# Substitutions in an antibody Fv directed at muconolactone Delta-isomerase

The target is muconolactone Delta-isomerase from Actinomycetes.

Target sequence: MEFLVRTENLLPPETSDETRERLRAAERERAQQLRAAGTLKRLWRVPGRNATVGLYEAEDPAVLHEALTSLPMWKWMDVRVEALATHPQER

Starting Fv, with VH and VL each numbered sequentially: VH: QVELVQSGAEVKKPGESLKISCKGSGYTFAIGGIGWVRQAPGKGLEWMGIILVGLDEARYSPSFQGQVTISADKSISTAYLQWSSLKASDTAMYYCATFNWYTQSLQYWGQGTLVTVSS VL: DIALTQPASVSGSPGQSITISCTGTSSDTGVLDYASWYQQHPGKAPKLMIYDVSERPSGVSNRFSGSKSGNTASLTISGLQAEDEADYYCSSSEPDEGATVFGGGTKLTVL

In silico complex, binder last:
């Protein structure tokens, strides 16, 4: 199944530069792992916002939830998920 | 109910090879990380390394680089720790554990595999 | 080089509170931002008691609490019970490496 995942980053603005850089590094590492596994397919930056759109592929919503909650930034993420089905015209 | 079940205790002689296993269930193995921790008799915990299953890539503590091989087989949800030539100093309890990048911690642990290497 | 120093032992009486310290040898105070604590009873696997400095996994008693000040993480056990007698390990990891470092461990004796 494919999922469109919309994320806003709510990391507090008072977060130190050191902590912010450590979180970004950990997020990049985890994202690479999810991409290599085929779970994370594509990411887009939303212009003008601290926001990301991701295309995920997972067997079911529970596997998707496992992937999302494994992200280092999870506690500061505002996440919206849309489950997608293959459109007949794409078959 | 995450579970990690390790292979049974081993008694070996110096110079012999060994491969011990850690089978995971109750979580998505393909996106997981399985760390290995050594505990020599009466000693503390030592980090050995991790298999990043999604990348199919092992990463090692400097102390264990070149001393062991860490691997996984996704088809049977199993991680491995392997020696080509055991030493008496390899006598220890070996644990596998799931690594969580969000918490930067070893969340769920196997029961341990006791390896005894003696003449 | 990251190293974590713990006292070799600590003791307390039932009902008391005790604190176990974990100090990094580096001047980098961020090394303990992800400090974790593990409990190990004799002959058993370690159990995660505290992660992310102060968070408790599901099923861990609220008698266990964690904190950090500067380059020192602390595990506090309140209402000490005989079953708390075990070895306790702190740990830390680098966010971008996955590498984990353990402290030397602290033996808690309940008198």
């Amino acid at each position: 199944m494919e999922f469109l995942v919309r994320t806003e980053n709510l990391l507090p603005p008072e977060t130190s530069d050191e902590t912010r850089e450590r979180l970004r590094a950990a997020e990049r590492e985890r994202a690479q792992q999810l991409r290599a596994a085929g779970t994370l397919k594509r990411l887009w930056r939303v212009p003008g916002r601290n926001a990301t759109v991701g295309l995920y592929e997972a067997e079911d919503p529970a596997v998707l939830h496992e992937a999302l909650t494994s992200l280092p930034m999870w506690k500061w993420m505002d996440v919206r998920v849309e489950a997608l089905a293959t459109h007949p015209q794409e078959r | 109910q995450v579970e990690l079940v390790q292979s049974g205790a081993e008694v070996k002689k110096p110079g012999e090879s060994l491969k011990i296993s850690c089978k995971g269930s109750g979580y998505t193995f393909a996106i997981g990380g399985i760390g290995w921790v050594r505990q020599a008799p009466g000693k503390g915990l030592e980090w050995m390394g991790i298999i990043l299953v999604g990348l199919d890539e092992a990463r090692y503590s400097p102390s264990f680089q070149g001393q062991v091989t860490i691997s996984a087989d996704k088809s049977i949800s199993t991680a491995y720790l392997q020696w080509s030539s055991l030493k008496a100093s390899d006598t220890a309890m070996y644990y596998c554990a799931t690594f969580n990048w969000y918490t930067q911690s070893l969340q769920y642990w196997g029961q341990g595999t006791l390896v005894t290497v003696s003449s | 080089d990251i190293a974590l120093t713990q006292p070799a032992s600590v003791s307390g009486s039932p009902g008391q509170s005790i604190t176990i310290s974990c100090t990094g040898t580096s001047s980098d105070t961020g090394v303990l931002d992800y400090a974790s604590w593990y409990q190990q009873h004799p002959g058993k696997a370690p159990k995660l008691m505290i992660y992310d400095v102060s968070e408790r996994p599901s099923g861990v008693s609220n008698r266990f609490s964690g904190s950090k000040s500067g380059n020192t993480a602390s595990l506090t056990i309140s209402g000490l019970q005989a079953e708390d007698e075990a070895d306790y390990y702190c740990s830390s990891s680098e966010p971008d490496e996955g590498a984990t470092v353990f402290g030397g461990g602290t033996k808690l004796t309940v008198l």

All structures and effects on binding described here come from computational prediction, and none from laboratory measurement.

## VH Y27->F and VL P95->L

Our model suggests that VH Y27->F together with VL P95->L enhances recognition of the target. In CDR-H1, the ring loses its hydroxyl and still only grazes target E66. In CDR-L3, leucine lies against target R22 and A26, as proline does. A longer, more flexible side chain may fit this helical surface better, but neither substitution can be credited alone. Both enter the baseline, the best design so far.

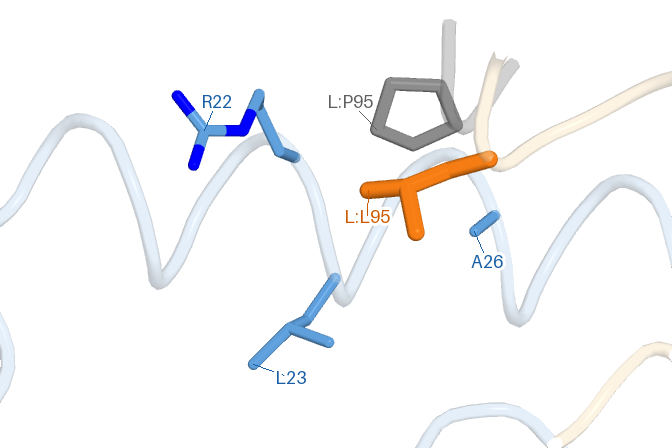
VL P95->L beside target R22, L23 and A26, with the old side chain in gray, the new one in orange and target residues in blue. Throughout, dashed lines are the polar contacts of just the one model drawn; a bond that most other predictions lack is treated as absent in the text.

## VH G54->Y

With VH G54->Y, the binder is predicted to underperform the baseline by a wide margin. This CDR-H2 glycine lightly touches target Q33, A36 and A37, whereas the mutant cannot be placed reliably on the target. The loop probably runs too close to the helix to admit an aromatic ring.

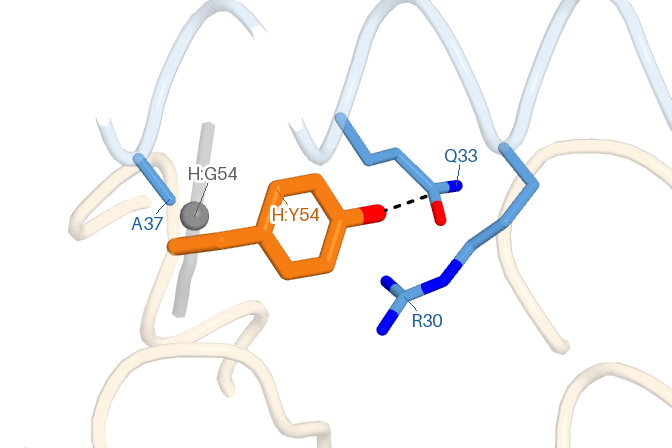
VH G54->Y with target R30, Q33 and A37.

## VH G54->I

The computed verdict on VH G54->I is greatly reduced binding. The glancing contacts of glycine again give way to an uncertain binding mode. Isoleucine branches close to the backbone, so the difficulty seems to extend to bulky aliphatic groups as well as rings.

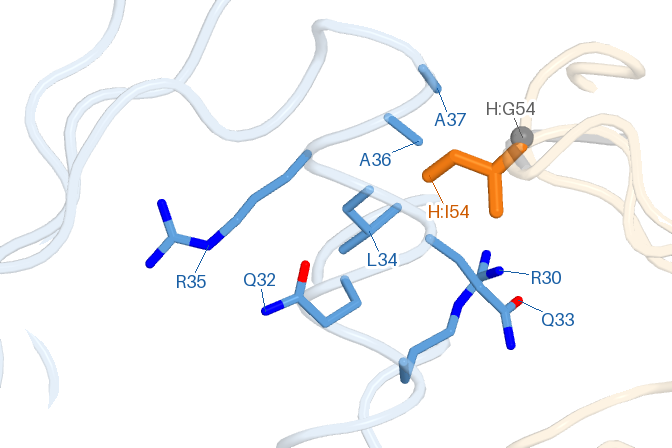
VH G54->I, superimposed on the baseline pose, near target Q33, A36 and A37.

## VH I31->W

For the VH I31->W mutant, predicted binding is far worse. In CDR-H1, isoleucine makes a backbone hydrogen bond with target R30 and rests on the nonpolar side chains of target L34 and A67. Tryptophan yields no dependable complex, plausibly because its indole is too large for this patch.

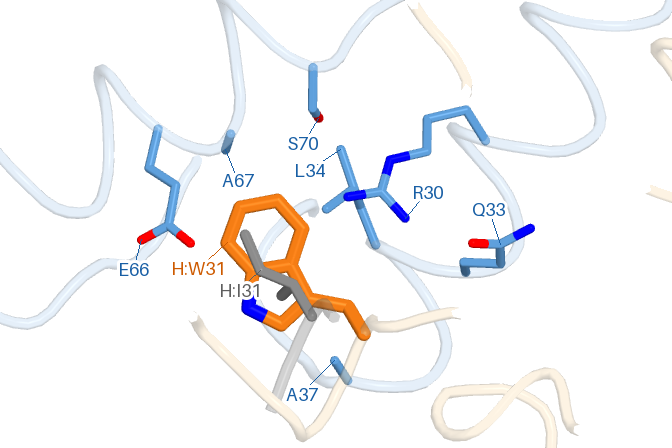
VH I31->W among target R30, L34, E66 and A67.

## VH W101->Y

Our model suggests that VH W101->Y has little effect on recognition. The CDR-H3 tryptophan packs against target R30 and Q33, and tyrosine keeps both contacts while adding a hydrogen bond to Q33. The smaller ring appears adequate in this setting, but offers no advantage, so tryptophan stays.

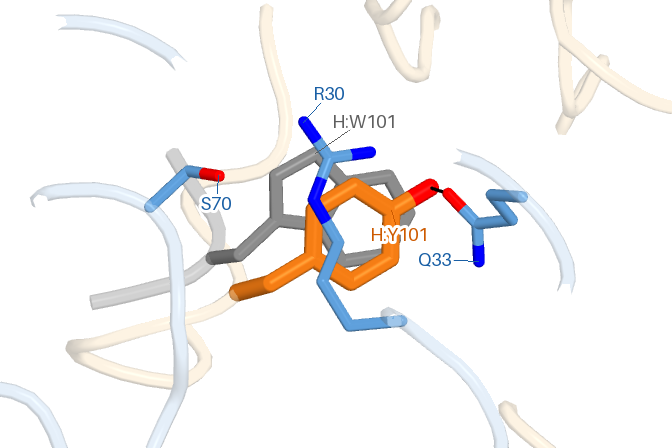
VH W101->Y with target R30, Q33 and S70.

## VL L95->W

Assessed computationally, the VL L95->W mutant performs much like the baseline. Leucine contacts target R22 and A26, while tryptophan keeps only A26, and the salt bridge from VL D33 to target R22 disappears. The contacts do not explain why these losses cost so little. Leucine is retained.

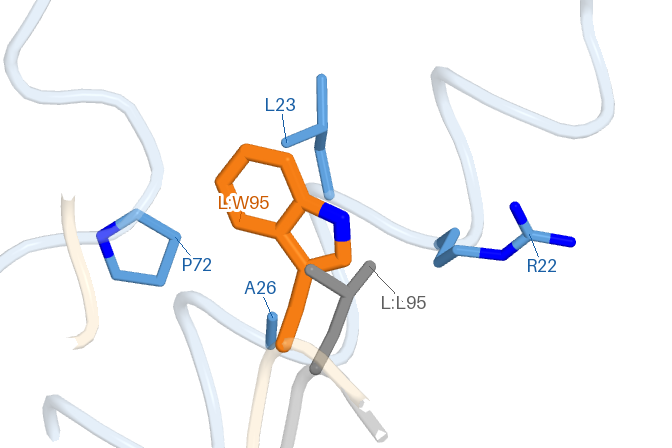
VL L95->W with target R22, L23, A26 and P72.

## VH L55->I

The predicted verdict on VH L55->I is reduced binding. This CDR-H2 leucine leans on target Q33, and isoleucine reaches both Q33 and A36. The added contact does not account for the decline, although branching nearer the backbone may suit the loop poorly.

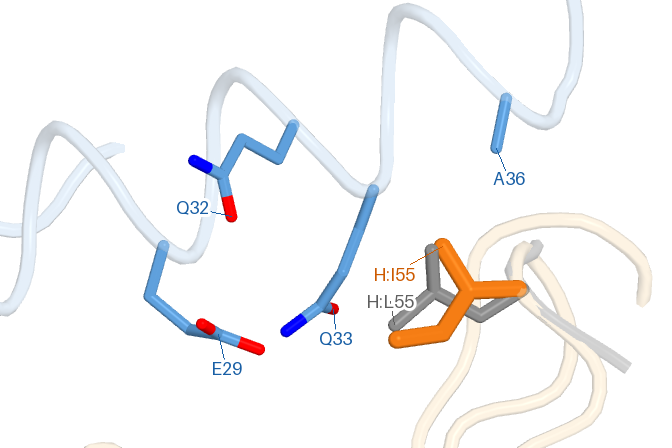
VH L55->I facing target E29, Q32, Q33 and A36.

## VH L55->M

For the VH L55->M mutant, modelled binding is essentially unchanged. Methionine keeps the contact with target Q33 and adds A36, while VH G54 gains a main-chain hydrogen bond with target A37. The flexible, unbranched chain seems to be accommodated without benefit, and it is not carried forward.

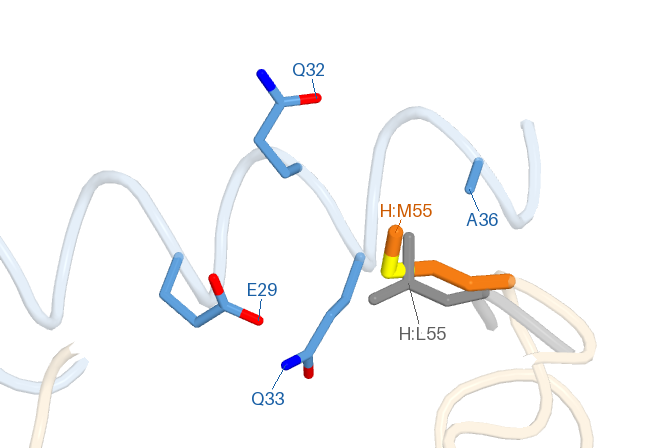
VH L55->M alongside target E29, Q32, Q33 and A36.

## VH L55->D

Our model suggests that VH L55->D hinders recognition. Aspartate touches target Q33 as leucine does, but brings a negative charge close to target E29. VH G54 gains the main-chain bond with target A37, while VH W101 loses its packing on target Q33. Repulsion between the carboxylates is a likely contributor, and the baseline stands.

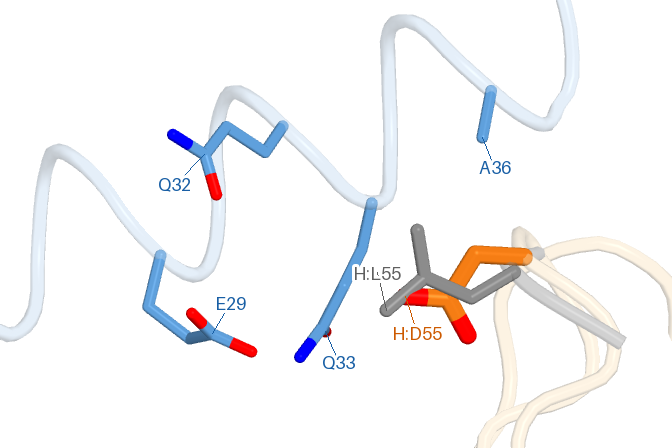
VH L55->D near target E29, Q32, Q33 and A36.

## VH G54->A

With VH G54->A, the binder is predicted to outperform the baseline. Where glycine only brushes target Q33, A36 and A37, alanine packs against Q33. A methyl group apparently fills a space too tight for tyrosine or isoleucine, and it may also stiffen the loop. The substitution joins the baseline.

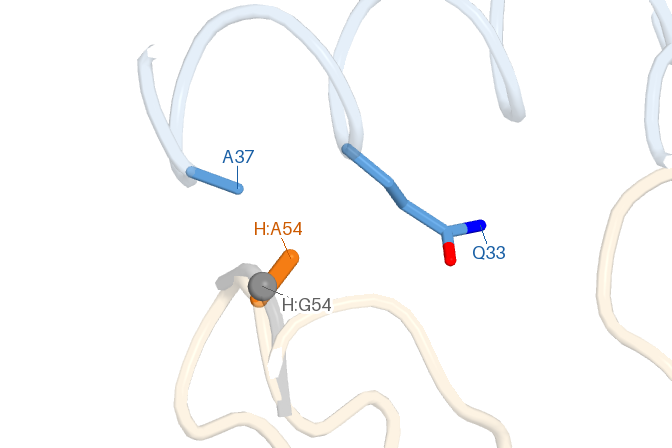
VH G54->A with target Q33 and A37.

## VH G33->S

The computed verdict on VH G33->S is improved binding. This CDR-H1 glycine has no persistent contact with the target, and serine only skims target R30 and Q33. More changes in CDR-H3, where VH W101 gains packing on target E29, and VH Y102 gains both packing and a main-chain hydrogen bond with target S70. Serine may therefore act indirectly, by positioning that loop. It is carried forward.

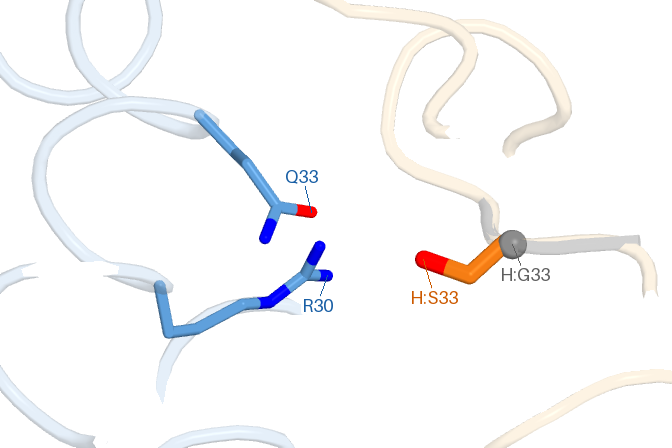
VH G33->S with target R30 and Q33.

## VH L55->K

For the VH L55->K mutant, the interface is predicted to bind better. Lysine preserves leucine's packing on target Q33 and adds a salt bridge with target E29. Since aspartate has the opposite effect here, charge complementarity is the likely explanation. Lysine enters the baseline.

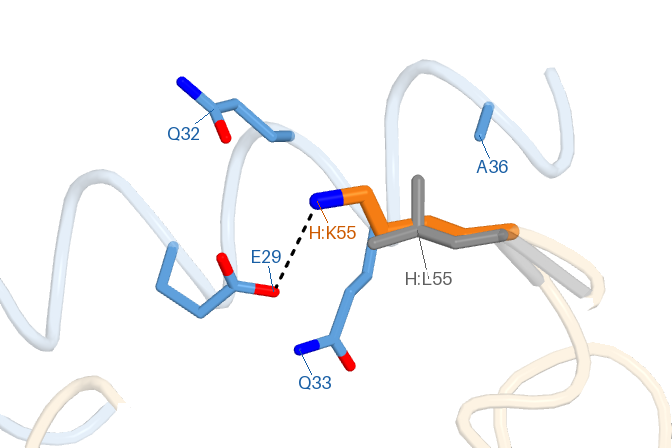
VH L55->K opposite target E29, Q32, Q33 and A36.

## VH W101->E

Our model suggests that VH W101->E severely hinders recognition. Tryptophan now spans target E29, R30, Q33 and P72 and hydrogen-bonds to Q33, whereas the mutant has no reliable bound arrangement. Glutamate removes a broad aromatic surface and may also be repelled by target E29.

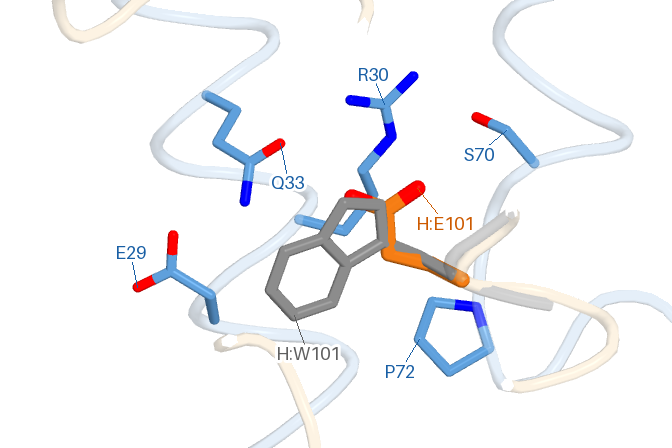
VH W101->E, superimposed on the baseline pose, with target E29, R30, Q33, S70 and P72.

## VH I31->Y

Assessed computationally, the VH I31->Y mutant falls far below the baseline. Tyrosine retains isoleucine's backbone bond with target R30 and its packing on L34 and A67. It also reaches target A37, T39 and V63 and hydrogen-bonds to T39, while VH A54 gains contact with target A36. These additions do not explain the outcome. Taken with the tryptophan mutant, it suggests that a large ring strains the fit here.

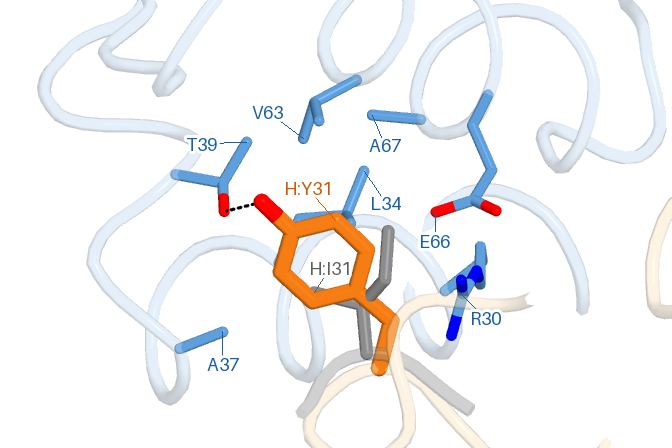
VH I31->Y among target R30, L34, A37, T39, V63 and A67.

## VH T28->Q and VH W101->D

The predicted verdict on VH T28->Q with VH W101->D is sharply reduced binding. In the baseline, the CDR-H1 threonine makes backbone and side-chain hydrogen bonds with target E66, and the tryptophan covers target E29, R30, Q33 and P72. The double mutant cannot be positioned with confidence. By analogy with glutamate, aspartate could be enough to cause the loss, so the effect of glutamine remains unknown. Neither is kept.

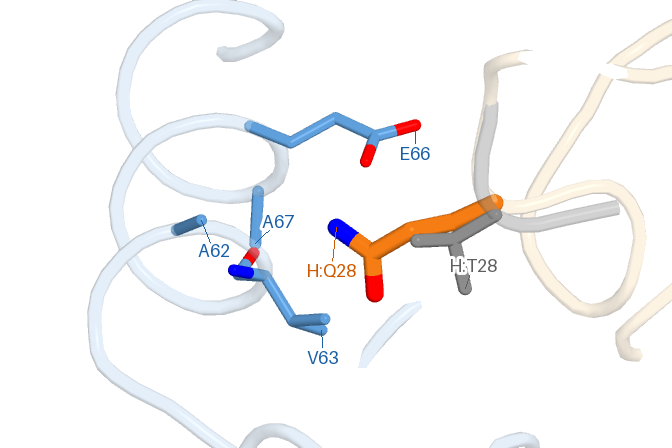
VH T28->Q, superimposed on the baseline pose, with target A62, V63, E66 and A67.

## VH W101->Y in the updated baseline

For the VH W101->Y mutant, now in the presence of VH S33, A54 and K55, predicted binding is far worse. Tyrosine keeps the packing on target R30, Q33 and P72 and the hydrogen bond to Q33, but no longer reaches E29. VH Y102 loses its main-chain bond with target S70, although VH L52 gains contact with target Q33.

Both lost interactions first appear with VH G33->S, which may explain why the same substitution is neutral in the earlier baseline. The larger ring seems to matter once these contacts are in place, and tryptophan is retained.

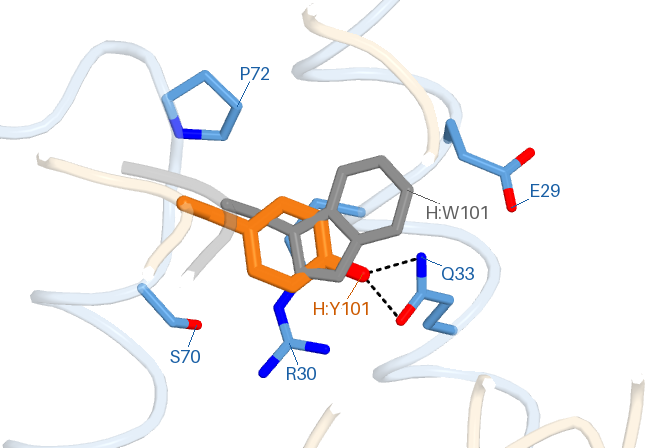
VH W101->Y with target E29, R30, Q33, S70 and P72.

## VL L95->A

Our model suggests that VL L95->A leaves recognition about the same. Leucine at this stage contacts target R22 and L23. Alanine keeps only R22, and VH W101 loses its packing on target P72. With both alanine and tryptophan tolerated, side-chain size seems to matter little here. The baseline keeps leucine.

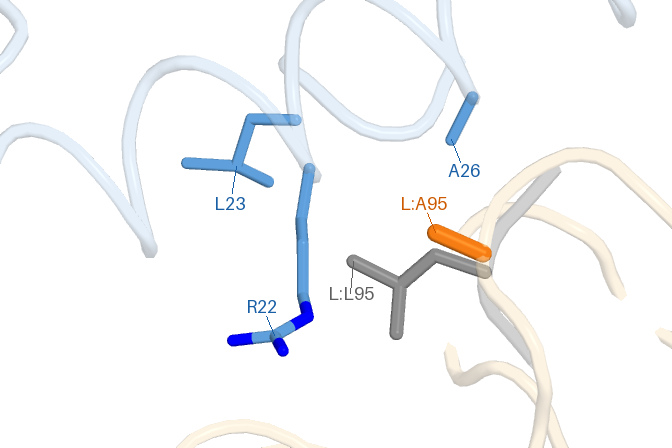
VL L95->A with target R22, L23 and A26.

## VH Y27->F, G33->S, G54->A and L55->K with VL P95->L

The best design of the series combines these five substitutions and is predicted to bind far better than the starting Fv, with a confidently modelled interface.

Final sequence: VH: QVELVQSGAEVKKPGESLKISCKGSGFTFAIGSIGWVRQAPGKGLEWMGIILVAKDEARYSPSFQGQVTISADKSISTAYLQWSSLKASDTAMYYCATFNWYTQSLQYWGQGTLVTVSS VL: DIALTQPASVSGSPGQSITISCTGTSSDTGVLDYASWYQQHPGKAPKLMIYDVSERPSGVSNRFSGSKSGNTASLTISGLQAEDEADYYCSSSELDEGATVFGGGTKLTVL

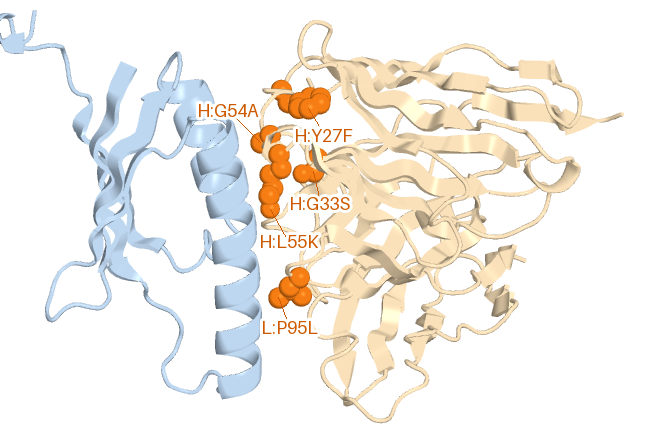
The final complex, with the target in pale blue, the binder in pale orange and side chains that differ from the start as orange spheres.

The predictions favor an interface centered on the target helix bearing E29, R30 and Q33. Tryptophan at VH 101 covers these residues, and a compact aliphatic isoleucine at VH 31 meets target L34 and A67. Small side chains are preferred nearby, with alanine at VH 54 and serine at VH 33. A positive charge is favored at VH 55, where lysine joins VH R59 in pairing with target E29.

Around this center, VH T28 hydrogen-bonds to target E66, VH Y102 lies against target S70, W74 and K75, and VL D33 and D52 form salt bridges with target R22 and K75, respectively. None of these binder positions is varied alone, so their requirements are less certain. VL 95 accepts nonpolar side chains of quite different sizes.

The predictions disfavor large rings at VH 31, bulk at VH 54, aspartate or isoleucine at VH 55, and acidic residues at VH 101, where even tyrosine is costly once the surrounding contacts are established.